# A helical minibinder against a Bacteroidota transcriptional regulator

The site on this transcriptional regulator from Bacteroidota poses a mixed chemical problem. Its helices expose aliphatic and aromatic side chains, with arginines on one side and glutamates on another. A binder has to cover the nonpolar surface while accommodating both kinds of charge.

Target sequence: MKQRLTAKEEEVMNILWKNGDMFIRDIVAAMPEPRPNYNTVATQVKFLEEKGFVVRRPMANSYLYSVAVSERQYRGRTVGEMVSKYYGNSYSSLVSQFVEEEKMGLDELKALIAEIENNNKRNKGK

Starting binder: SRLKNQVELLIDIAEVLDPEQADFYDDFYDDFIETIKKDPSDKTIRKFKRAIIALLIIILIRRQ

Computed backbone of the complex, before any changes:
């Protein structure tokens, strides 16, 4: 079963992913006005620690929090769960459905693939 | 914003399926975000959507 984050938990994680290791007071300071109180943020950090998303270590008579799950790891988990739930773990089925939705024909796909391959050559040249 | 979310999802899928090219997909994402800041039209977003769909087809063919 996937561990899904609430919107409030994601806000805390986004701050940590952007800023690196933080004390809770630093997390509070990074939040937009009106800022939540310290205990509200501390509760969210506790939930994240229980879910395995952050770890803490003692520092400066407090705790410094670090991410244990990178943003890329979290996005990968979310994508995998979505594909499992809605597409039966078939990435081909998912991609085919988007091709149909966008009404992409074979000639368009060939042209896009060729354009992508040419751009890779030019990007490598510099 | 539904089209934007779809492009972001498709880029995430590409990174899962082809992690060796993660830097390329990060660059693709940055280009997408910068472009739609200047022109957030559905036409512009769909251009990126079609490009990432084509990339996913390439990834899936190579995995066979």
């Amino acid at each position: 079963m996937k561990q899904r984050l609430t919107a409030k938990e994601e806000e805390v994680m986004n701050i940590l992913w952007k800023n690196g290791d933080m004390f809770i007071r630093d997390i509070v300071a990074a939040m937009p006005e009106p800022r939540p109180n310290y205990n509200t943020v501390a509760t969210q950090v506790k939930f994240l620690e229980e879910k395995g998303f952050v770890v803490r270590r003692p520092m400066a008579n407090s705790y410094l929090y670090s991410v244990a799950v990178s943003e890329r790891q979290y996005r990968g988990r979310t994508v995998g769960e979505m594909v499992s739930k809605y597409y039966g773990n078939s990435y081909s089925s998912l991609v085919s459905q988007f091709v149909e939705e966008e009404k992409m024909g074979l000639d368009e796909l060939k042209a896009l693939i060729a354009e992508i391959e040419n751009n890779n050559k030019r990007n490598k040249g510099k | 914003s539904r089209l934007k979310n779809q492009v972001e999802l498709l880029i995430d899928i590409a990174e899962v399926l082809d992690p060796e090219q993660a830097d390329f997909y990060d660059d693709f994402y940055d280009d997408f975000i910068e472009t739609i800041k200047k022109d957030p039209s559905d036409k512009t977003i769909r251009k990126f959507k079609r490009a990432i769909i084509a990339l996913l087809i390439i990834i899936l063919i190579r995995r066979q």

All structures here are computed, and each effect on binding is a prediction from the modelled interface rather than a measurement.

The binder has three helices and 64 residues, so every residue numbered above 64 belongs to the target. At the start, helix 1 lies against target V79, M82, Y91, L94 and F98. Helix 3 runs across V95, F98, M104, L109, L112, I113 and I116. Acidic binder residues pair with R72 and R75, and basic ones with E101, E102 and E108. Each mutant is built on, and compared with, the best design so far, called the working design.

## The charged rim and the Y91 patch

Y29R is likely, relative to the starting design, to be beneficial for binding the target. Y29, on helix 2, has no persistent target contact, and the new arginine sits near target R75, where like charges should repel. Binder E15 gains a salt bridge to R75, which may compensate, but the local contacts do not readily explain the gain. Y29R enters the working design.

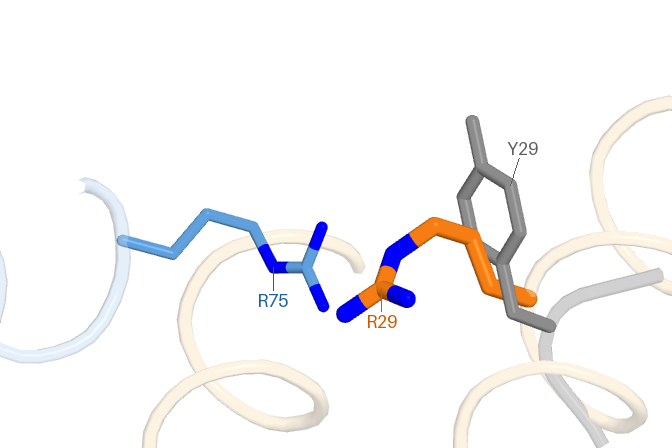
Y29R beside target R75, with the old side chain in gray, the new one in orange and target residues in blue. The close-ups each come from a single predicted structure, whose polar contacts are dashed; the text follows the consensus of the predictions, so the two can differ.

After K49Y, the predicted affinity for the target is lower. K49, on helix 3, lies against F98 and E102 and forms salt bridges with E101 and E102. Tyrosine keeps the packing but cannot pair charges, and added packing of binder R46 and R50 against E102 apparently does not make up for that. K49 stays.

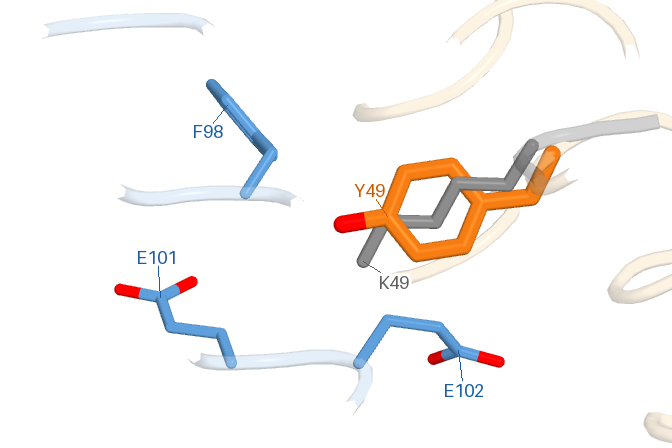
K49Y with target F98, E101 and E102.

What I13A does to modelled binding is improve it. I13, on helix 1, contacts V79, Y91 and L94, whereas alanine reaches only Y91, and binder L9 now meets V79. One inference is that the branched isoleucine crowds this spot and a methyl group lets the helix settle more comfortably. I13A is carried forward.

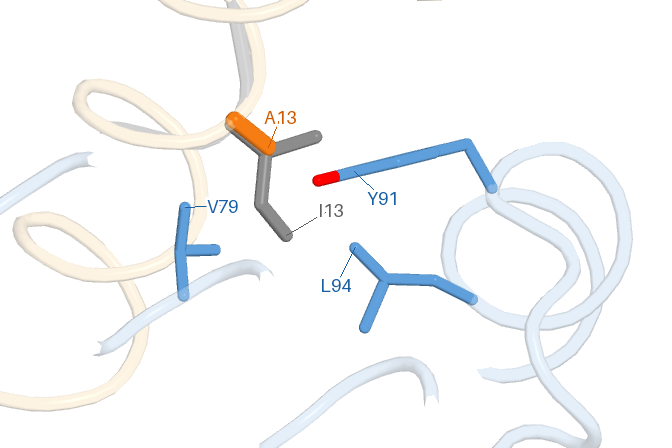
I13A with target V79, Y91 and L94.

## Nonpolar contacts along helices 3 and 1

In terms of predicted binding, A51V is neither a gain nor a loss. A51, on helix 3, only grazes I116, and valine grazes both L112 and I116. The extra methyl groups seem too far away to bury much surface, and A51 is retained.

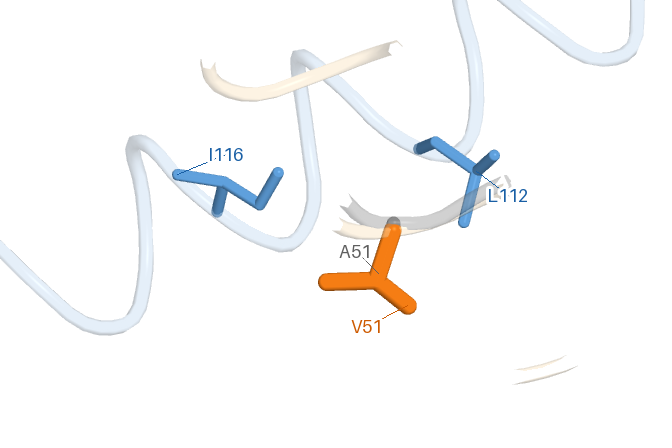
A51V with target L112 and I116.

L55Q/I58L is likely neutral for binding. On helix 3, glutamine 55 rests on I116 as leucine did, presumably through its methylene groups. Position 58 goes from firm contact with I113 and I116 to light contact with these and E117, while binder E15 picks up packing on R72. The pair is not adopted.

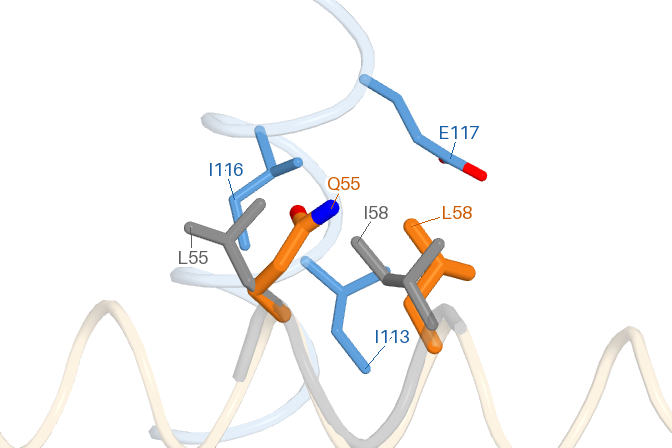
L55Q/I58L with target I113, I116 and E117.

After L9T, the computed affinity is about the same. L9, on helix 1, sits against V79 and M82, which the shorter, more polar threonine only brushes. That this costs so little suggests close packing here is not essential. The working design keeps L9.

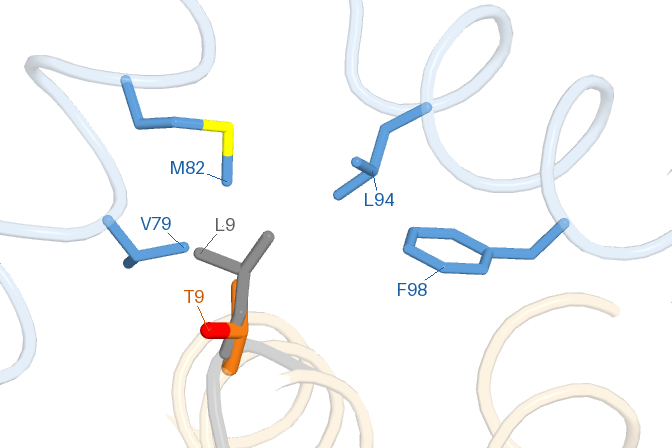
L9T with target V79, M82, L94 and F98.

## Around the target's arginines and glutamates

E15I/L55Q is predicted to improve binding over the working design. On helix 1, E15 gives up its salt bridge with R75, and isoleucine lies against R72, whose long side chain offers nonpolar surface. Binder E8 takes up pairing with R75, and Q55 again preserves the I116 contact. Gaining packing while keeping R75 paired is a plausible explanation, but neither replacement is tested alone. Both are carried forward.

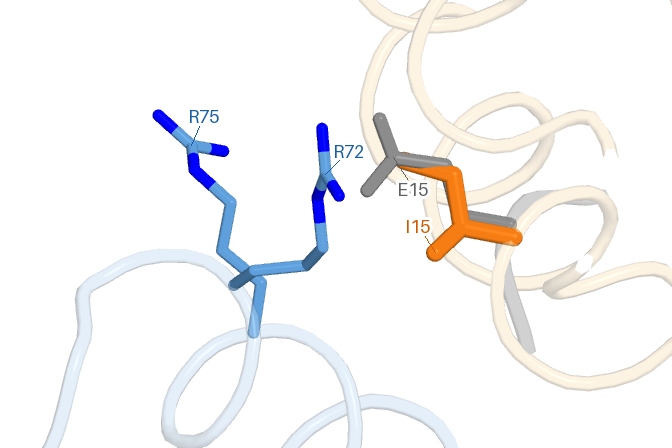
E15I with target R72 and R75.

In terms of modelled binding, R29Y/R50I is a step backward. R29 at this stage leans on R75, which the restored tyrosine scarcely reaches. R50, on helix 3, forms salt bridges with E102 and E108, hydrogen-bonds to the E102 backbone and lies against M104; isoleucine keeps only the M104 contact. The E8–R75 and Q55–I116 contacts also go, while binder V16 gains V79 and I57 gains I113.

Losing the polar network of R50 could well be costly, but this mutant also undoes the favorable Y29R, so the loss cannot be assigned to either. Both arginines stay.

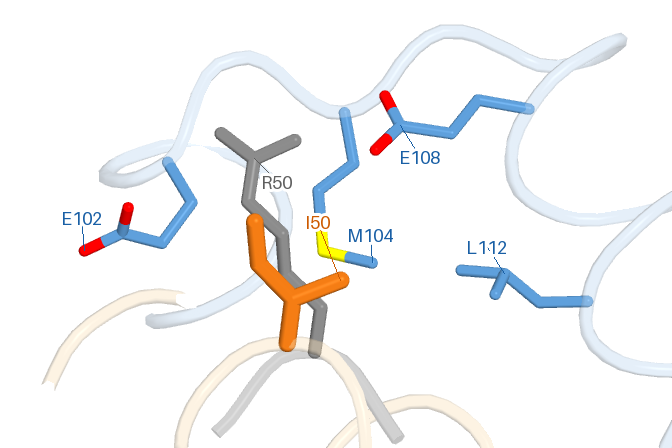
R50I with target E102, M104, E108 and L112.

## The periphery and the target's C-terminal helix

F24K/R63Q is likely neutral relative to the working design. F24, on helix 2, has no lasting target contact, and lysine adds a hydrogen bond to N120. Position 63, at the end of helix 3, stays clear of the target as either residue. A peripheral hydrogen bond competes with water, which may explain the lack of gain. Neither replacement is kept.

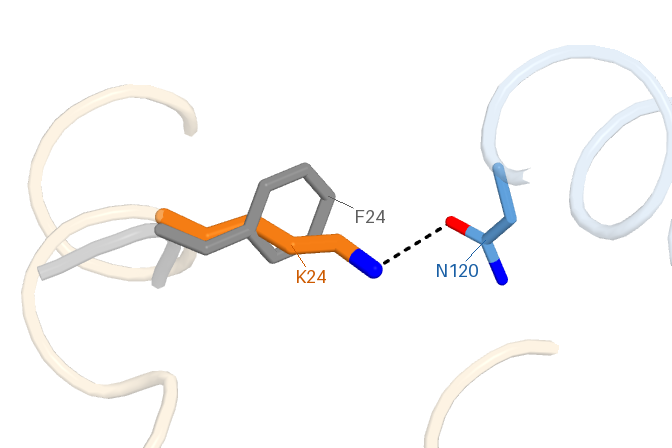
F24K with target N120.

After I58L/I61A, the expected affinity is essentially unchanged. Leucine 58 holds the contacts with I113 and I116 and extends to E117, while position 61, further along helix 3, engages the target in neither form. The salt bridge from binder K49 to E101 drops out with no evident net cost. The pair is set aside.

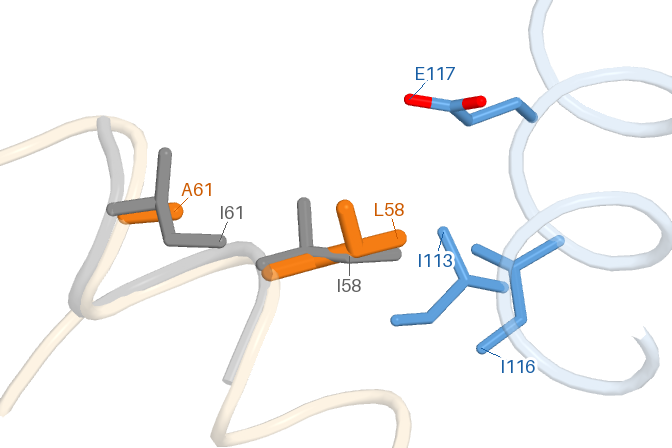
I58L/I61A with target I113, I116 and E117.

What I58L alone does to predicted binding is essentially nothing. Leucine trades I113 for E117 and keeps I116. Binder I57 picks up I113, and R50 adds packing on E102. Neighboring aliphatic side chains seem able to share the job of covering this helix. I58 remains.

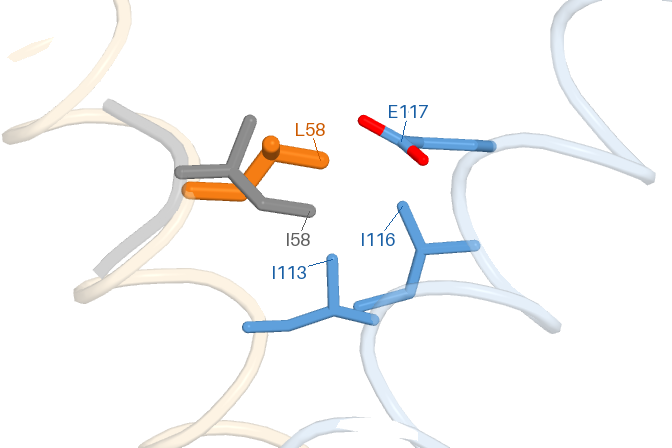
I58L with target I113, I116 and E117.

## Helix 1 along M82 and Y91

In terms of computed binding, L9I is neither better nor worse than the working design. L9 now touches V79, M82 and F98, and isoleucine retains only M82. As with threonine, a β-branched residue sheds contacts without a clear penalty, so this position appears tolerant. L9 is left in place.

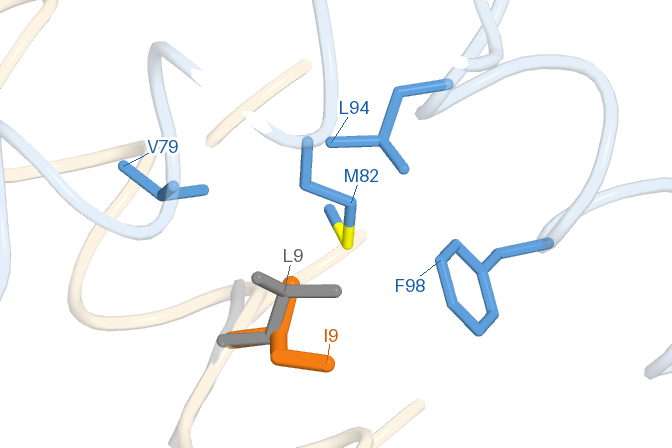
L9I with target V79, M82, L94 and F98.

L17Y is likely to be strongly detrimental to binding. Both side chains rest on Y91, but the surroundings change. Binder A13 loses Y91, L9 loses F98, and the E8–R75 salt bridge breaks. Meanwhile V16 gains V79, and L56 gains packing and a backbone hydrogen bond with Y91.

Changes this widespread suggest that the larger, rigid ring does not fit and shifts helix 1 on the target. L17 stays.

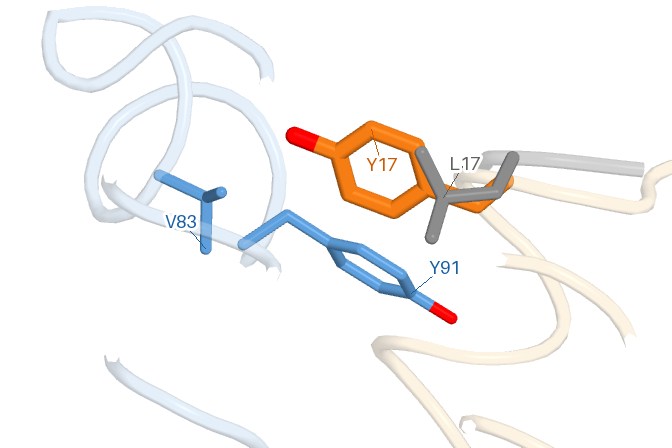
L17Y with target V83 and Y91.

## The flanks of helices 2 and 3

After I33L/Q55R, the predicted affinity is about the same. Position 33, on helix 2, makes no sustained target contact either way. Arginine 55 lies on I116 as glutamine and leucine do, suggesting that a stretch of aliphatic carbon suffices whatever the tip. Binder R50 gains packing on E102, and R2 loses its salt bridge with E101. Neither replacement is adopted.

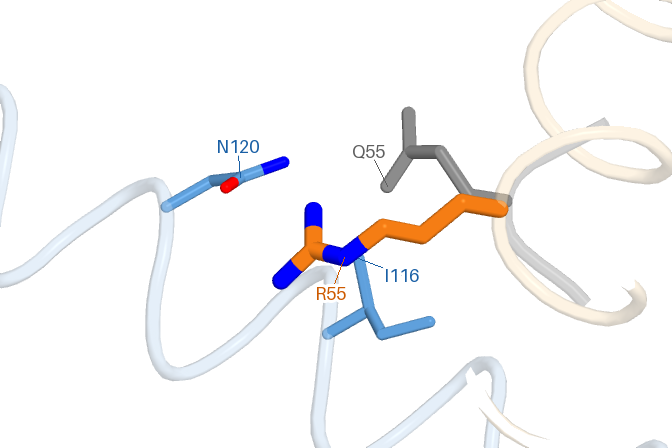
Q55R with target I116 and N120.

F24K on its own does essentially nothing to modelled binding. Lysine again hydrogen-bonds to N120, where phenylalanine has no regular contact. The bond recurs but appears to be worth little, and F24 is kept.

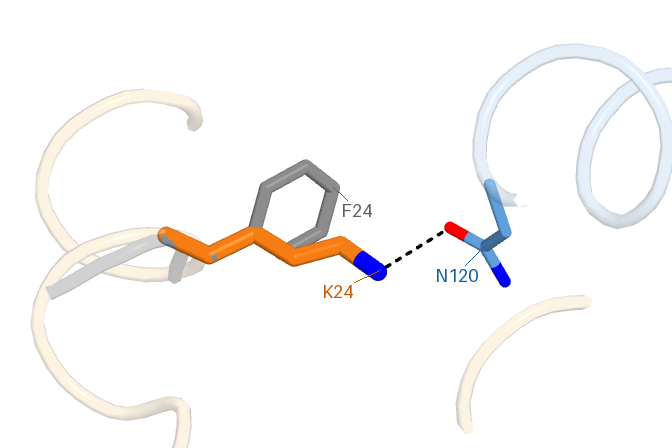
F24K with target N120.

For predicted binding, F48Y is neither a gain nor a loss. Although on helix 3, neither ring maintains contact with the target, so the added hydroxyl finds no partner there. F48 remains.

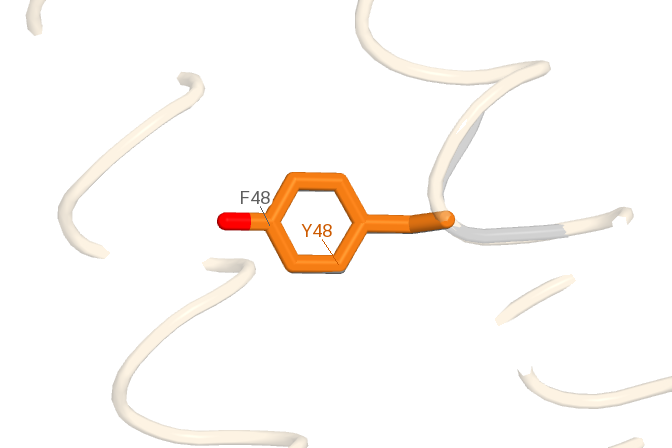
F48Y, with no target residue close enough to be drawn.

R46M/I58V is likely neutral for binding. Methionine replaces the salt bridge from R46 to E102 with a glancing contact, and valine 58 still covers I113 and I116. The K49–E101 salt bridge and the packing of binder I57 on L109 also disappear. K49 and R50 still pair with E102, which may make R46 dispensable. The working design is unchanged.

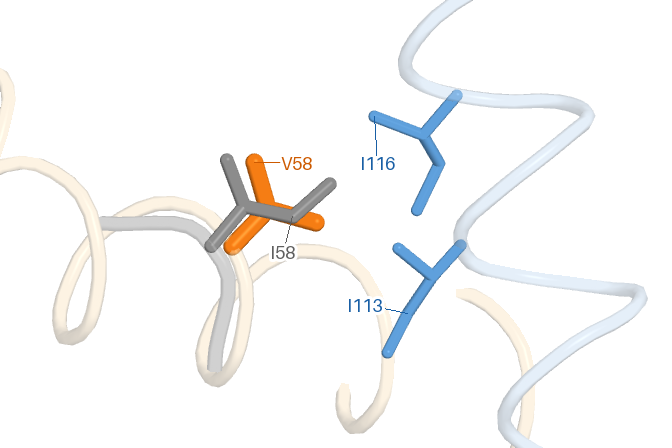
I58V with target I113 and I116.

## What the target wants from a binder

The best design overall carries I13A/E15I/Y29R/L55Q. Its predicted binding is far better than that of the starting design, and its interface is modelled with confidence.

Final binder: SRLKNQVELLIDAAIVLDPEQADFYDDFRDDFIETIKKDPSDKTIRKFKRAIIAQLIIILIRRQ

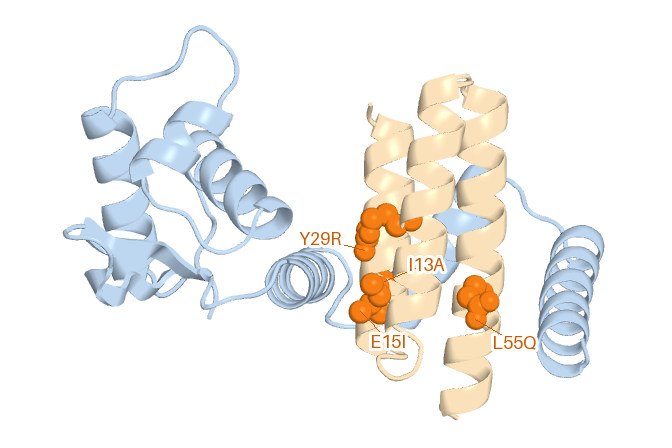
The final complex, with the target in pale blue, the binder in pale orange and the side chains that differ from the start as orange spheres.

The predictions favor modest side chains where helix 1 meets target Y91: alanine over isoleucine at binder position 13, and leucine far over tyrosine at 17. The rest of the nonpolar surface is covered mainly by binder L9, L10, I53, A54, L56, I57, I58 and L60. Of these, positions 9 and 58 accept several replacements, and the others are untested.

At the acidic edge, the predictions favor positive charge. K49 suits target E101 and E102 better than tyrosine does. R50, linking E102 and E108, is worth preserving, although the evidence comes from a double mutant. R46 appears less important.

At the basic edge, the favored arrangement pairs binder E8 and D12 with R75, and D23 and D26 with R72. It also includes I15 against R72, introduced together with Q55 on I116, and R29, which is preferred to tyrosine despite its charge.

The changes to avoid are added bulk near Y91 and loss of the charges at 49 and probably 50. Peripheral replacements, such as those at 24, 48 and 51, offer little predicted return even when they add a contact.